The starting design is an antibody Fv modelled against an AraC-like DNA-binding protein from Microbulbifer hydrolyticus, its loops gathered around an acidic helix.

Target: MIIDFAKNFDYDVIRNYMHDNIEHACDLLDCTDLSVGEIAFQLGYDDPLYFSRVFKRVIGLSPSSYRDSAYQ

Starting design: VH: QVQLVQSGAEVKKPGASVKVSCKASGYTFTDYYMNWVRQATGQGLEWMGGMNPRKGKTGYAQKFQGRVTMTTNTAISTAYMELSSLRSEDTAVYYCVRKAPYLLPSPEYRGFDPWGQGTLVTVSS VL: QSVLTQPPSASGTPGQRVTISCSGSSSNLEFFSISWYQQLPGTAPKLLIYSNNKRASGVPDRFSGSKSGTSASLAIGGLQSEDEADYYCAARGGGAPFGVVFGGGTRLTVL

Computed backbone of the complex, before any changes:
């Protein structure tokens, strides 16, 4: 399914797409070396920039910043 | 049988550090997240931080940034939590607890399960 | 900053049905699954419910969970005196890797 971000970027659309996917995305980022693009594709997004913007809106960090936020 | 066994109770003075250990058995240690949660007497549960033992990545609650360090020794399936610059308000029971990542096909283990028995840390002058 | 809000107390009599609420936000409950924990006095917490509504092994079917939007509930049917405990909801939340938020807890009294 393809969504036009320019015309459909509202909260209900984001909620429907990210339901059950955001927790999976966090675990893929935390547990694997898959690229952000590969994660987006695995979760059913055909545009990794869309995935990244939605992820940042929900989590407060981009996927790459989330992955790189290591506390040693 | 999946089990987490923690080190014994500790009594510390303010300004000291404490390191609590958590020995895991009955599962593949590096396949699951390890978390630390504390509970002061009569208070609620407070997440301190967690880690992926396979990759060594950690995440800490902002309140504990700079004072907590979580490590593992994967050869002996043991996790450690070290808290420095102790204050009296750090008096609490400290639990280790396992969590399955979404990637594992084990629905009985997707929440925090099992919990260690808890380690009482008392900070008094 | 993610917060899960629970009532501080609840009560019921044996045989009744009691519900415990957990209210959150879009940064936790809406997009993340909830779990529920029982803590009997002097013991470590025990997993009751994971993935919103699935019971952990050995948990009686009189315990059930649900989630809708930013709200979740734990229901306990056929209340028994041994159900007197503290109950916590939890979900992934916050910006830290592995981040988890617990509710403040609900003390259930069986009258």
């Amino acid at each position: 399914m393809i969504i036009d971000f320019a015309k459909n970027f509202d909260y209900d659309v984001i909620r429907n797409y990210m339901h059950d996917n955001i927790e999976h995305a966090c675990d893929l980022l935390d547990c694997t070396d898959l690229s952000v693009g590969e994660i987006a594709f695995q979760l059913g997004y055909d545009d990794p920039l869309y995935f990244s913007r939605v992820f940042k809106r929900v989590i407060g960090l981009s996927p790459s910043s989330y992955r790189d936020s290591a506390y040693q | 049988q999946v089990q987490l066994v923690q080190s014994g109770a500790e009594v510390k003075k303010p300004g000291a550090s404490v390191k609590v250990s958590c020995k895991a058995s009955g599962y593949t240690f590096t396949d699951y997240y390890m978390n630390w949660v504390r509970q002061a007497t009569g208070q609620g549960l407070e997440w301190m931080g967690g880690m992926n033992p396979r990759k060594g990545k950690t995440g800490y609650a902002q309140k504990f940034q700079g004072r907590v360090t979580m490590t593992t020794n994967t050869a002996i399936s043991t996790a450690y939590m070290e808290l420095s610059s102790l204050r009296s308000e750090d008096t609490a029971v400290y639990y280790c607890v396992r969590k399955a990542p979404y990637l594992l096909p084990s629905p009985e283990y997707r929440g925090f399960d099992p919990w260690g028995q808890g380690t009482l840390v008392t900070v008094s002058s | 900053q993610s917060v899960l809000t629970q009532p501080p107390s609840a009560s019921g009599t044996p045989g009744q049905r009691v519900t415990i609420s957990c209210s959150g936000s879009s940064s936790n409950l809406e997009f993340f699954s909830i779990s529920w924990y029982q803590q009997l006095p002097g013991t470590a917490p025990k997993l009751l419910i994971y993935s919103n509504n699935k019971r952990a092994s050995g948990v009686p079917d009189r315990f059930s969970g649900s989630k809708s939007g930013t709200s979740a509930s734990l229901a306990i049917g056929g209340l028994q005196s041994e159900d007197e405990a503290d109950y916590y909801c939890a979900a992934r939340g916050g910006g830290a890797p592995f981040g988890v938020v617990f509710g403040g807890g609900t003390r259930l009294t069986v009258l």

All structures and binding outcomes here are computational estimates, and none has been measured. Numbering runs sequentially along each chain, and residues with no chain label are the target's.

Light-chain R92 forms salt bridges with D27 and D30, while heavy-chain K57 and K55 pair with D30 and D33. Heavy-chain Y33 and the backbone of heavy-chain Y102 hydrogen-bond to D27. Light-chain F31 and F32 cover a hydrophobic patch around I22 and V58. Each trial mutates the template, the best design so far.

Trial 1 combines heavy-chain P101S, where proline rests against D27 and C31, with light-chain A96S, where alanine grazes Y66. Predicted binding is essentially unchanged, and the template stays. Heavy-chain S101 keeps D27 but loses C31, suggesting that the proline ring contributes little.

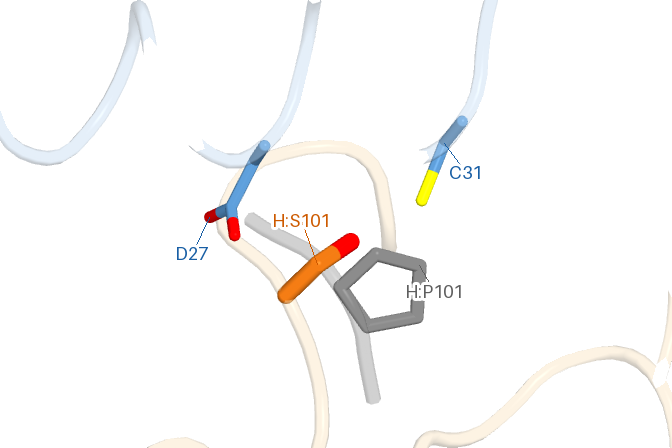
Heavy-chain P101S beside D27 and C31, with the old side chain gray, the new one orange and target residues blue. Only one of the repeated predictions is pictured each time, with dashes for its possible hydrogen bonds; some don't hold up in repeat predictions, and the text doesn't count them.

Trial 2 makes heavy-chain Y33P and light-chain F31W, S33E and F98Y. The old residues touch, respectively, D27 and C31; M18 and V58; E23; and D30. Predicted affinity holds about level, and nothing is kept. Proline loses the D27 hydrogen bond and glutamate sits near like-charged E23, but tryptophan reaches H19 and the new tyrosine hydrogen-bonds to D30. Gains and losses may cancel.

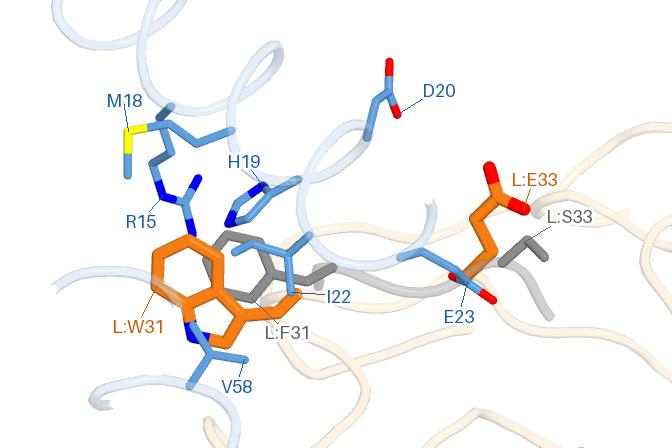
Light-chain F31W and S33E with M18, H19, E23 and V58.

Trial 3 introduces heavy-chain K55Y and Y102F with light-chain S26R and F31H. The lysine pairs with D33, the tyrosine lies against H24 and D27, the serine has no stable partner, and the phenylalanine covers M18 and V58. The variant is predicted to bind worse and is dropped. Its placement is uncertain, though losing a salt bridge and some hydrophobic cover could explain the decline.

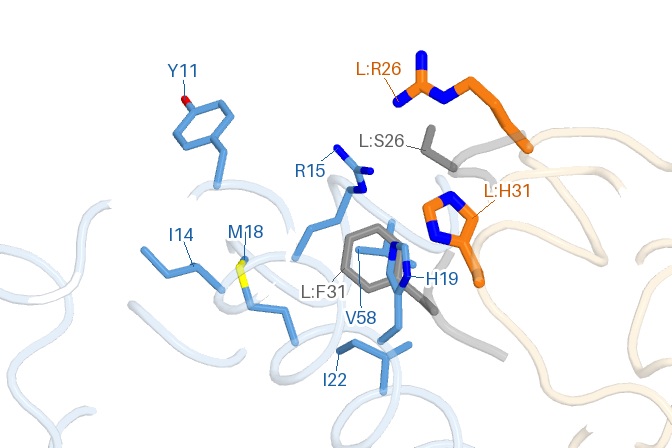
Light-chain F31H and S26R with R15, M18, I22 and V58.

Trial 4 tests heavy-chain K99Y and light-chain S33T, G95L and P97S. The lysine grazes E23, the serine hydrogen-bonds to it, the glycine skims I59, L61 and Y66, and the proline meets S69. The modelled interaction gets weaker, so the template stands. No reliable pose emerges, but leucine may be too bulky for the glycine's place.

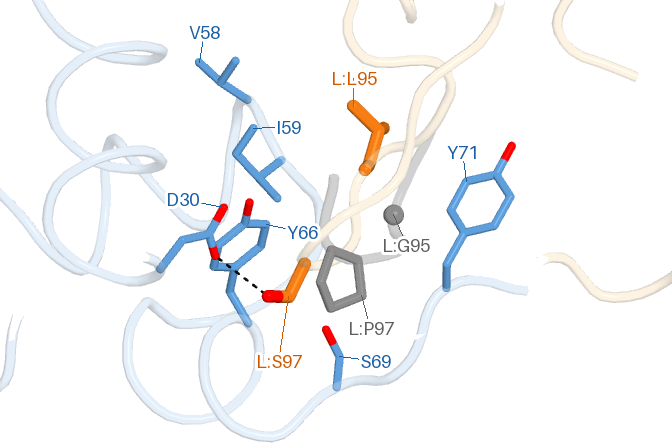
Light-chain P97S and G95L with I59, Y66 and S69.

Trial 5 pairs heavy-chain Y102S, at the ring lying against H24 and D27, with light-chain A96S, beside Y66. Predicted binding stays about the same, and neither mutation is retained. Heavy-chain S102 keeps the backbone bond to D27 and adds side-chain hydrogen bonds to H24 and D27, which plausibly compensate for the ring.

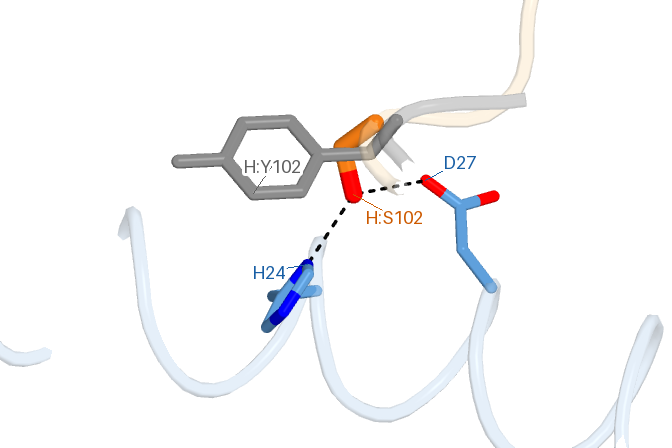
Heavy-chain Y102S with H24 and D27.

Trial 6 makes heavy-chain P105I and F112L, at positions without lasting contacts, and light-chain F31Y and F32I. The first light-chain ring touches M18 and V58, the second I22, E23 and I59. Predicted affinity rises, and this becomes the template.

The pose shifts. Light-chain Y31 settles against I22, V54 and V58 and makes backbone hydrogen bonds with N21, I22 and E23, while light-chain I32 only brushes the target. Heavy-chain I105 meets N8, F9 and D10, bonding to the N8 backbone. Either new foothold could help, and no single mutation can be credited.

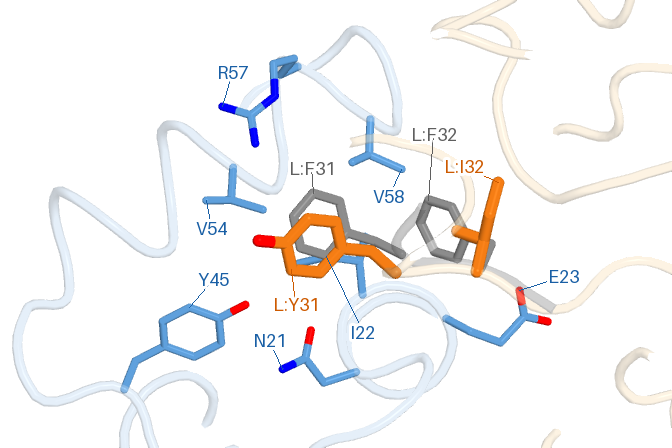
Light-chain F31Y and F32I with N21, I22, E23, V54 and V58, the old binder overlaid on the new pose.

Trial 7 combines heavy-chain L103Y with light-chain Y31F, R92H and G94D. The leucine lies among F9, Y11, I14 and L28, and the tyrosine on the I22 patch. The arginine bridges D27 and D30, and the glycine grazes I59. Predicted binding is greatly reduced, and the set is discarded. The new contacts are uncertain, but trading arginine for mostly neutral histidine while adding an acid probably suits this acidic surface poorly.

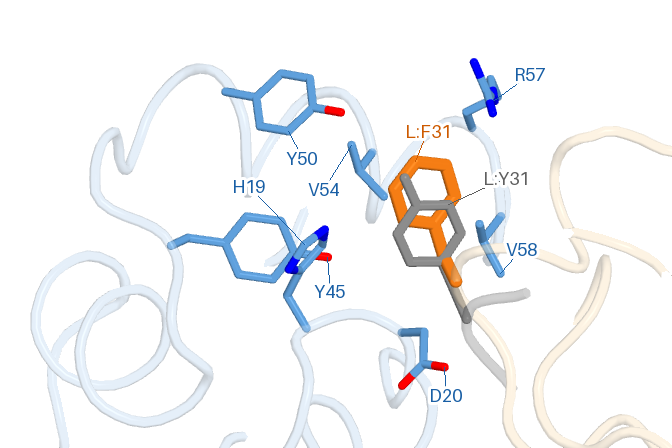
Light-chain Y31F with Y45, Y50, V54 and V58.

Trial 8 brings heavy-chain D31G, P101R and L103R together with light-chain P97G. In that order, the old residues touch N8; F9, D27 and C31; the cluster around F9 and L28; and L61, Y66 and S69. Predicted affinity falls steeply, leaving the template in place. No dependable structure results. Despite the nearby acids, arginine may fit badly where leucine meets nonpolar groups, and the glycines may loosen their loops.

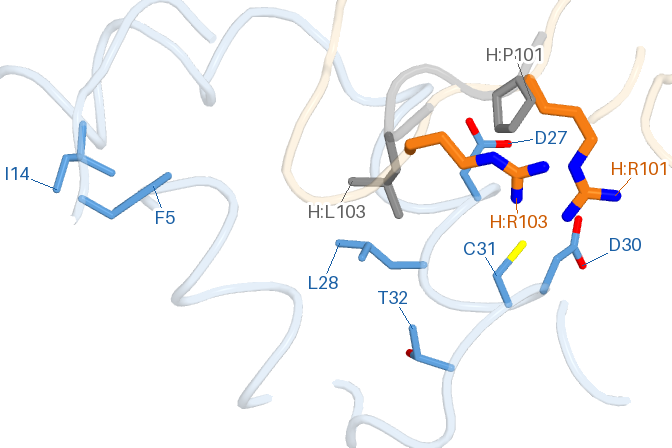
Heavy-chain L103R and P101R with F5, I14, D27, L28 and C31.

Trial 9 tests heavy-chain N52L, T58I and I105S with light-chain G95A. The asparagine bonds to the D30 backbone, the threonine skims A70 and Q72, the isoleucine lies along N8 to D10, and the glycine bonds to the I59 backbone. The modelled interaction is about as strong as before, so the template remains. Heavy-chain S105 loses its hold, perhaps offset by heavy-chain L52 lying against D30 and C31 and heavy-chain I58 bonding to the A70 backbone.

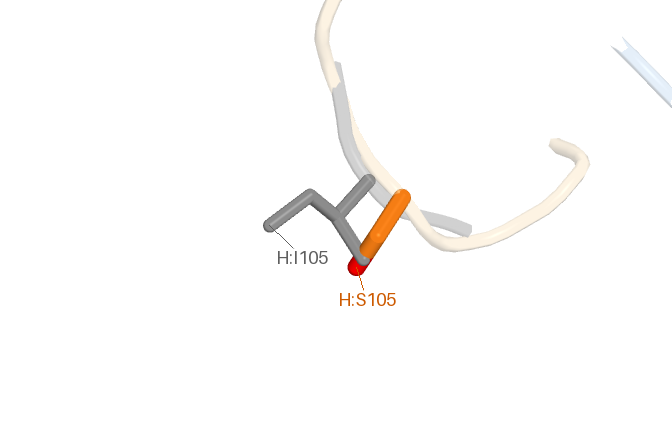
Heavy-chain I105S, with the old binder overlaid on the new pose and no target residue near enough to draw.

Trial 10 makes heavy-chain K55Q, G56S and K57S and light-chain G93A. The lysines pair with D33 and D30, the heavy-chain glycine grazes Q72, and the light-chain one grazes V58 and I59. This variant is predicted to bind far worse and is set aside. It cannot be placed reliably. Removing both positive charges is a plausible cause, as is crowding at the glycine positions.

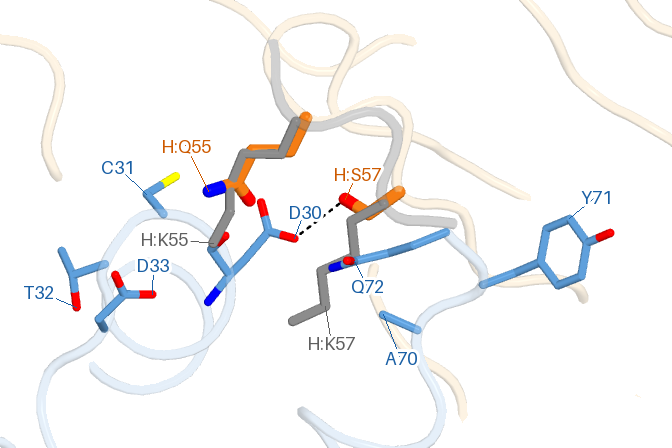
Heavy-chain K57S and K55Q with D30, D33 and Y71.

Trial 11 introduces heavy-chain Y33S, P101R and L103T and light-chain Y31L. The heavy-chain tyrosine and proline both touch D27 and C31, the leucine meets the F9 cluster, and the light-chain tyrosine covers I22, V54 and V58. The modelled interaction gets much weaker, and nothing carries forward. With no trustworthy pose, lost packing from the smaller side chains is only a possible explanation.

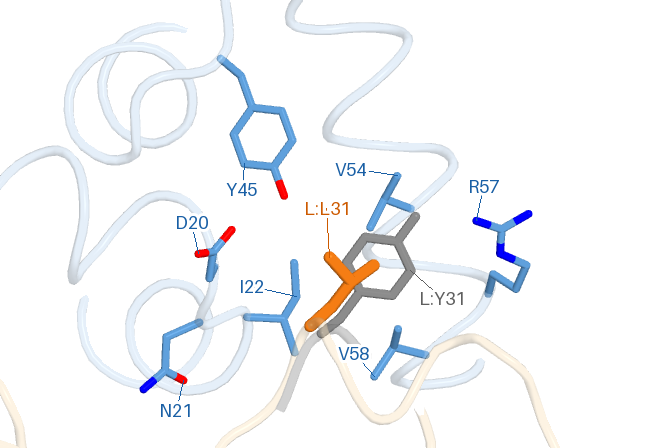
Light-chain Y31L with I22, V54 and V58.

Trial 12 combines heavy-chain Y33N, K57I and Y102K with light-chain Y31E. Both heavy-chain tyrosines contact D27, the lysine pairs with D30, and the light-chain tyrosine occupies the I22 patch. Predicted affinity falls sharply, and the template holds. The geometry is unresolved, but a carboxylate on a hydrophobic patch is likely costly, especially alongside lost rings and a lost salt bridge.

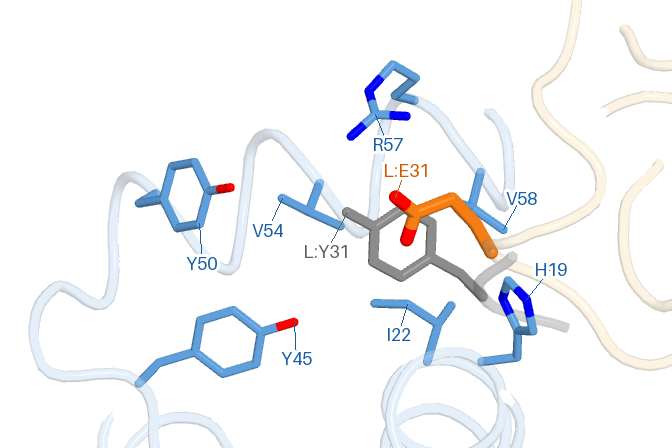
Light-chain Y31E with I22, Y45, V54 and V58.

Trial 13 makes heavy-chain P53L, R54I, P101S and Y109S. Heavy-chain R54 grazes N8 and heavy-chain P101 touches F9, D27 and C31, while the others have no stable contact. Predicted binding is improved, and all four enter the template. Heavy-chain I54 now rests on I3, heavy-chain S101 only skims the helix, and heavy-chain Y33 trades some packing for a hydrogen bond to D30. The new nonpolar contact may help, although its effect is not isolated.

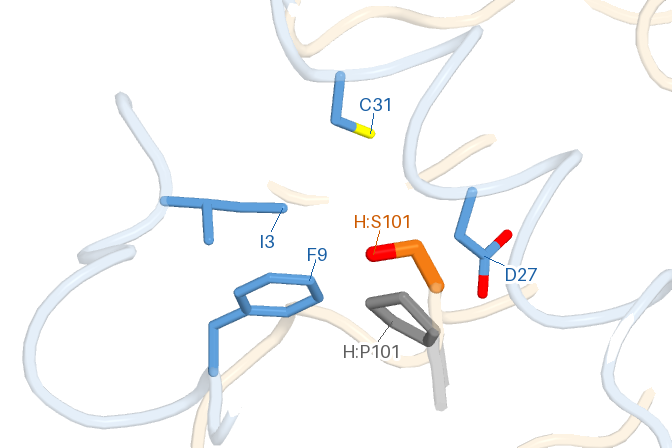
Heavy-chain P101S with I3, F9, D27 and C31.

Trial 14 tests heavy-chain K57R and L103F with light-chain N28D and S33D. In this template the lysine lies along A70 to Q72, and the leucine touches F5, F9, D27 and C31. The asparagine hydrogen-bonds to R57, and the serine to D20 and E23. Predicted binding is reduced, so none is kept. Heavy-chain F103 finds broad packing and light-chain D28 pairs with R57, but light-chain D33 sits near E23, and light-chain Y31 loses its backbone bond to that residue. Charge repulsion may outweigh the gains here, although trial 2 tolerates glutamate at light-chain 33 in a different background.

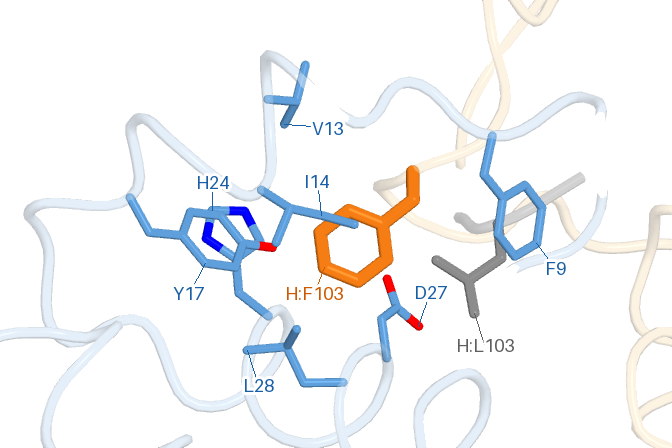
Heavy-chain L103F with F9, V13, I14, Y17, D27 and L28.

Trial 15 pairs heavy-chain N52L, where asparagine bonds to the D30 backbone, with light-chain A96S, where alanine brushes L61 and Y66. The modelled interaction gets stronger, and both are kept. The leucine lies against D30 and C31, the serine remains peripheral, and light-chain R92 gains a salt bridge to E23 as heavy-chain K55 loses its bridge to D33. Leucine packing may contribute, but both mutations also appear in neutral trials, so the benefit seems to depend on context.

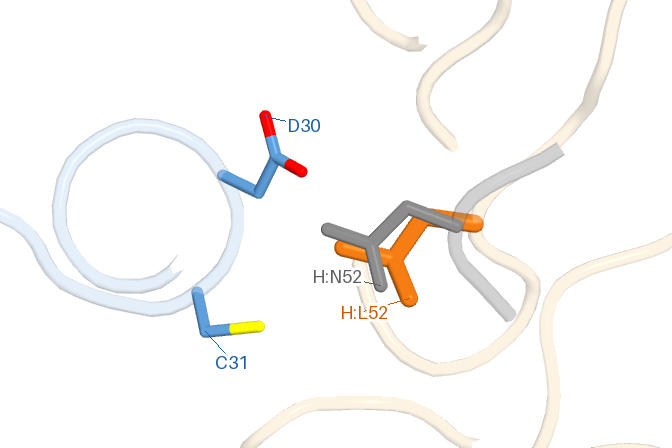
Heavy-chain N52L with D30 and C31.

The trial 15 design is the best overall and is predicted to bind far better than the start. It carries heavy-chain N52L, P53L, R54I, P101S, P105I, Y109S and F112L, and light-chain F31Y, F32I and A96S.

Final design: VH: QVQLVQSGAEVKKPGASVKVSCKASGYTFTDYYMNWVRQATGQGLEWMGGMLLIKGKTGYAQKFQGRVTMTTNTAISTAYMELSSLRSEDTAVYYCVRKASYLLISPESRGLDPWGQGTLVTVSS VL: QSVLTQPPSASGTPGQRVTISCSGSSSNLEYISISWYQQLPGTAPKLLIYSNNKRASGVPDRFSGSKSGTSASLAIGGLQSEDEADYYCAARGGGSPFGVVFGGGTRLTVL

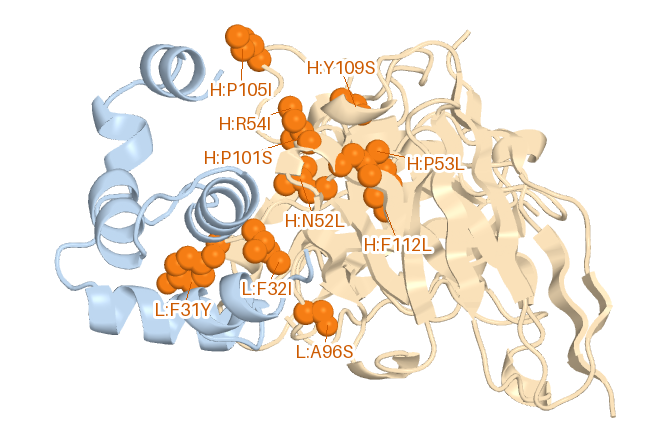
The final complex, with the target pale blue, the binder pale orange and mutated side chains as orange spheres.

Against this target, the predictions favor positive charge and hydrogen-bond donors facing the acidic helix: light-chain R92 pairing with E23, D27 and D30, supported by heavy-chain Y33 and a small, neutral light-chain S33. They favor tyrosine at light-chain 31, covering I22, V54 and V58 while its backbone bonds to the start of that helix. Nonpolar side chains suit heavy-chain 52 and 103 near C31, and heavy-chain L103 and I105 reach the target's N-terminal segment, though their partners there vary between models. Heavy-chain 101 and 102 can tolerate serine.

The cautions all come from combined mutations. The predictions disfavor removing light-chain R92 or both heavy-chain K55 and K57, replacing heavy-chain L103 or light-chain Y31, and putting bulky or acidic side chains into the glycine stretch at light-chain 93 to 95.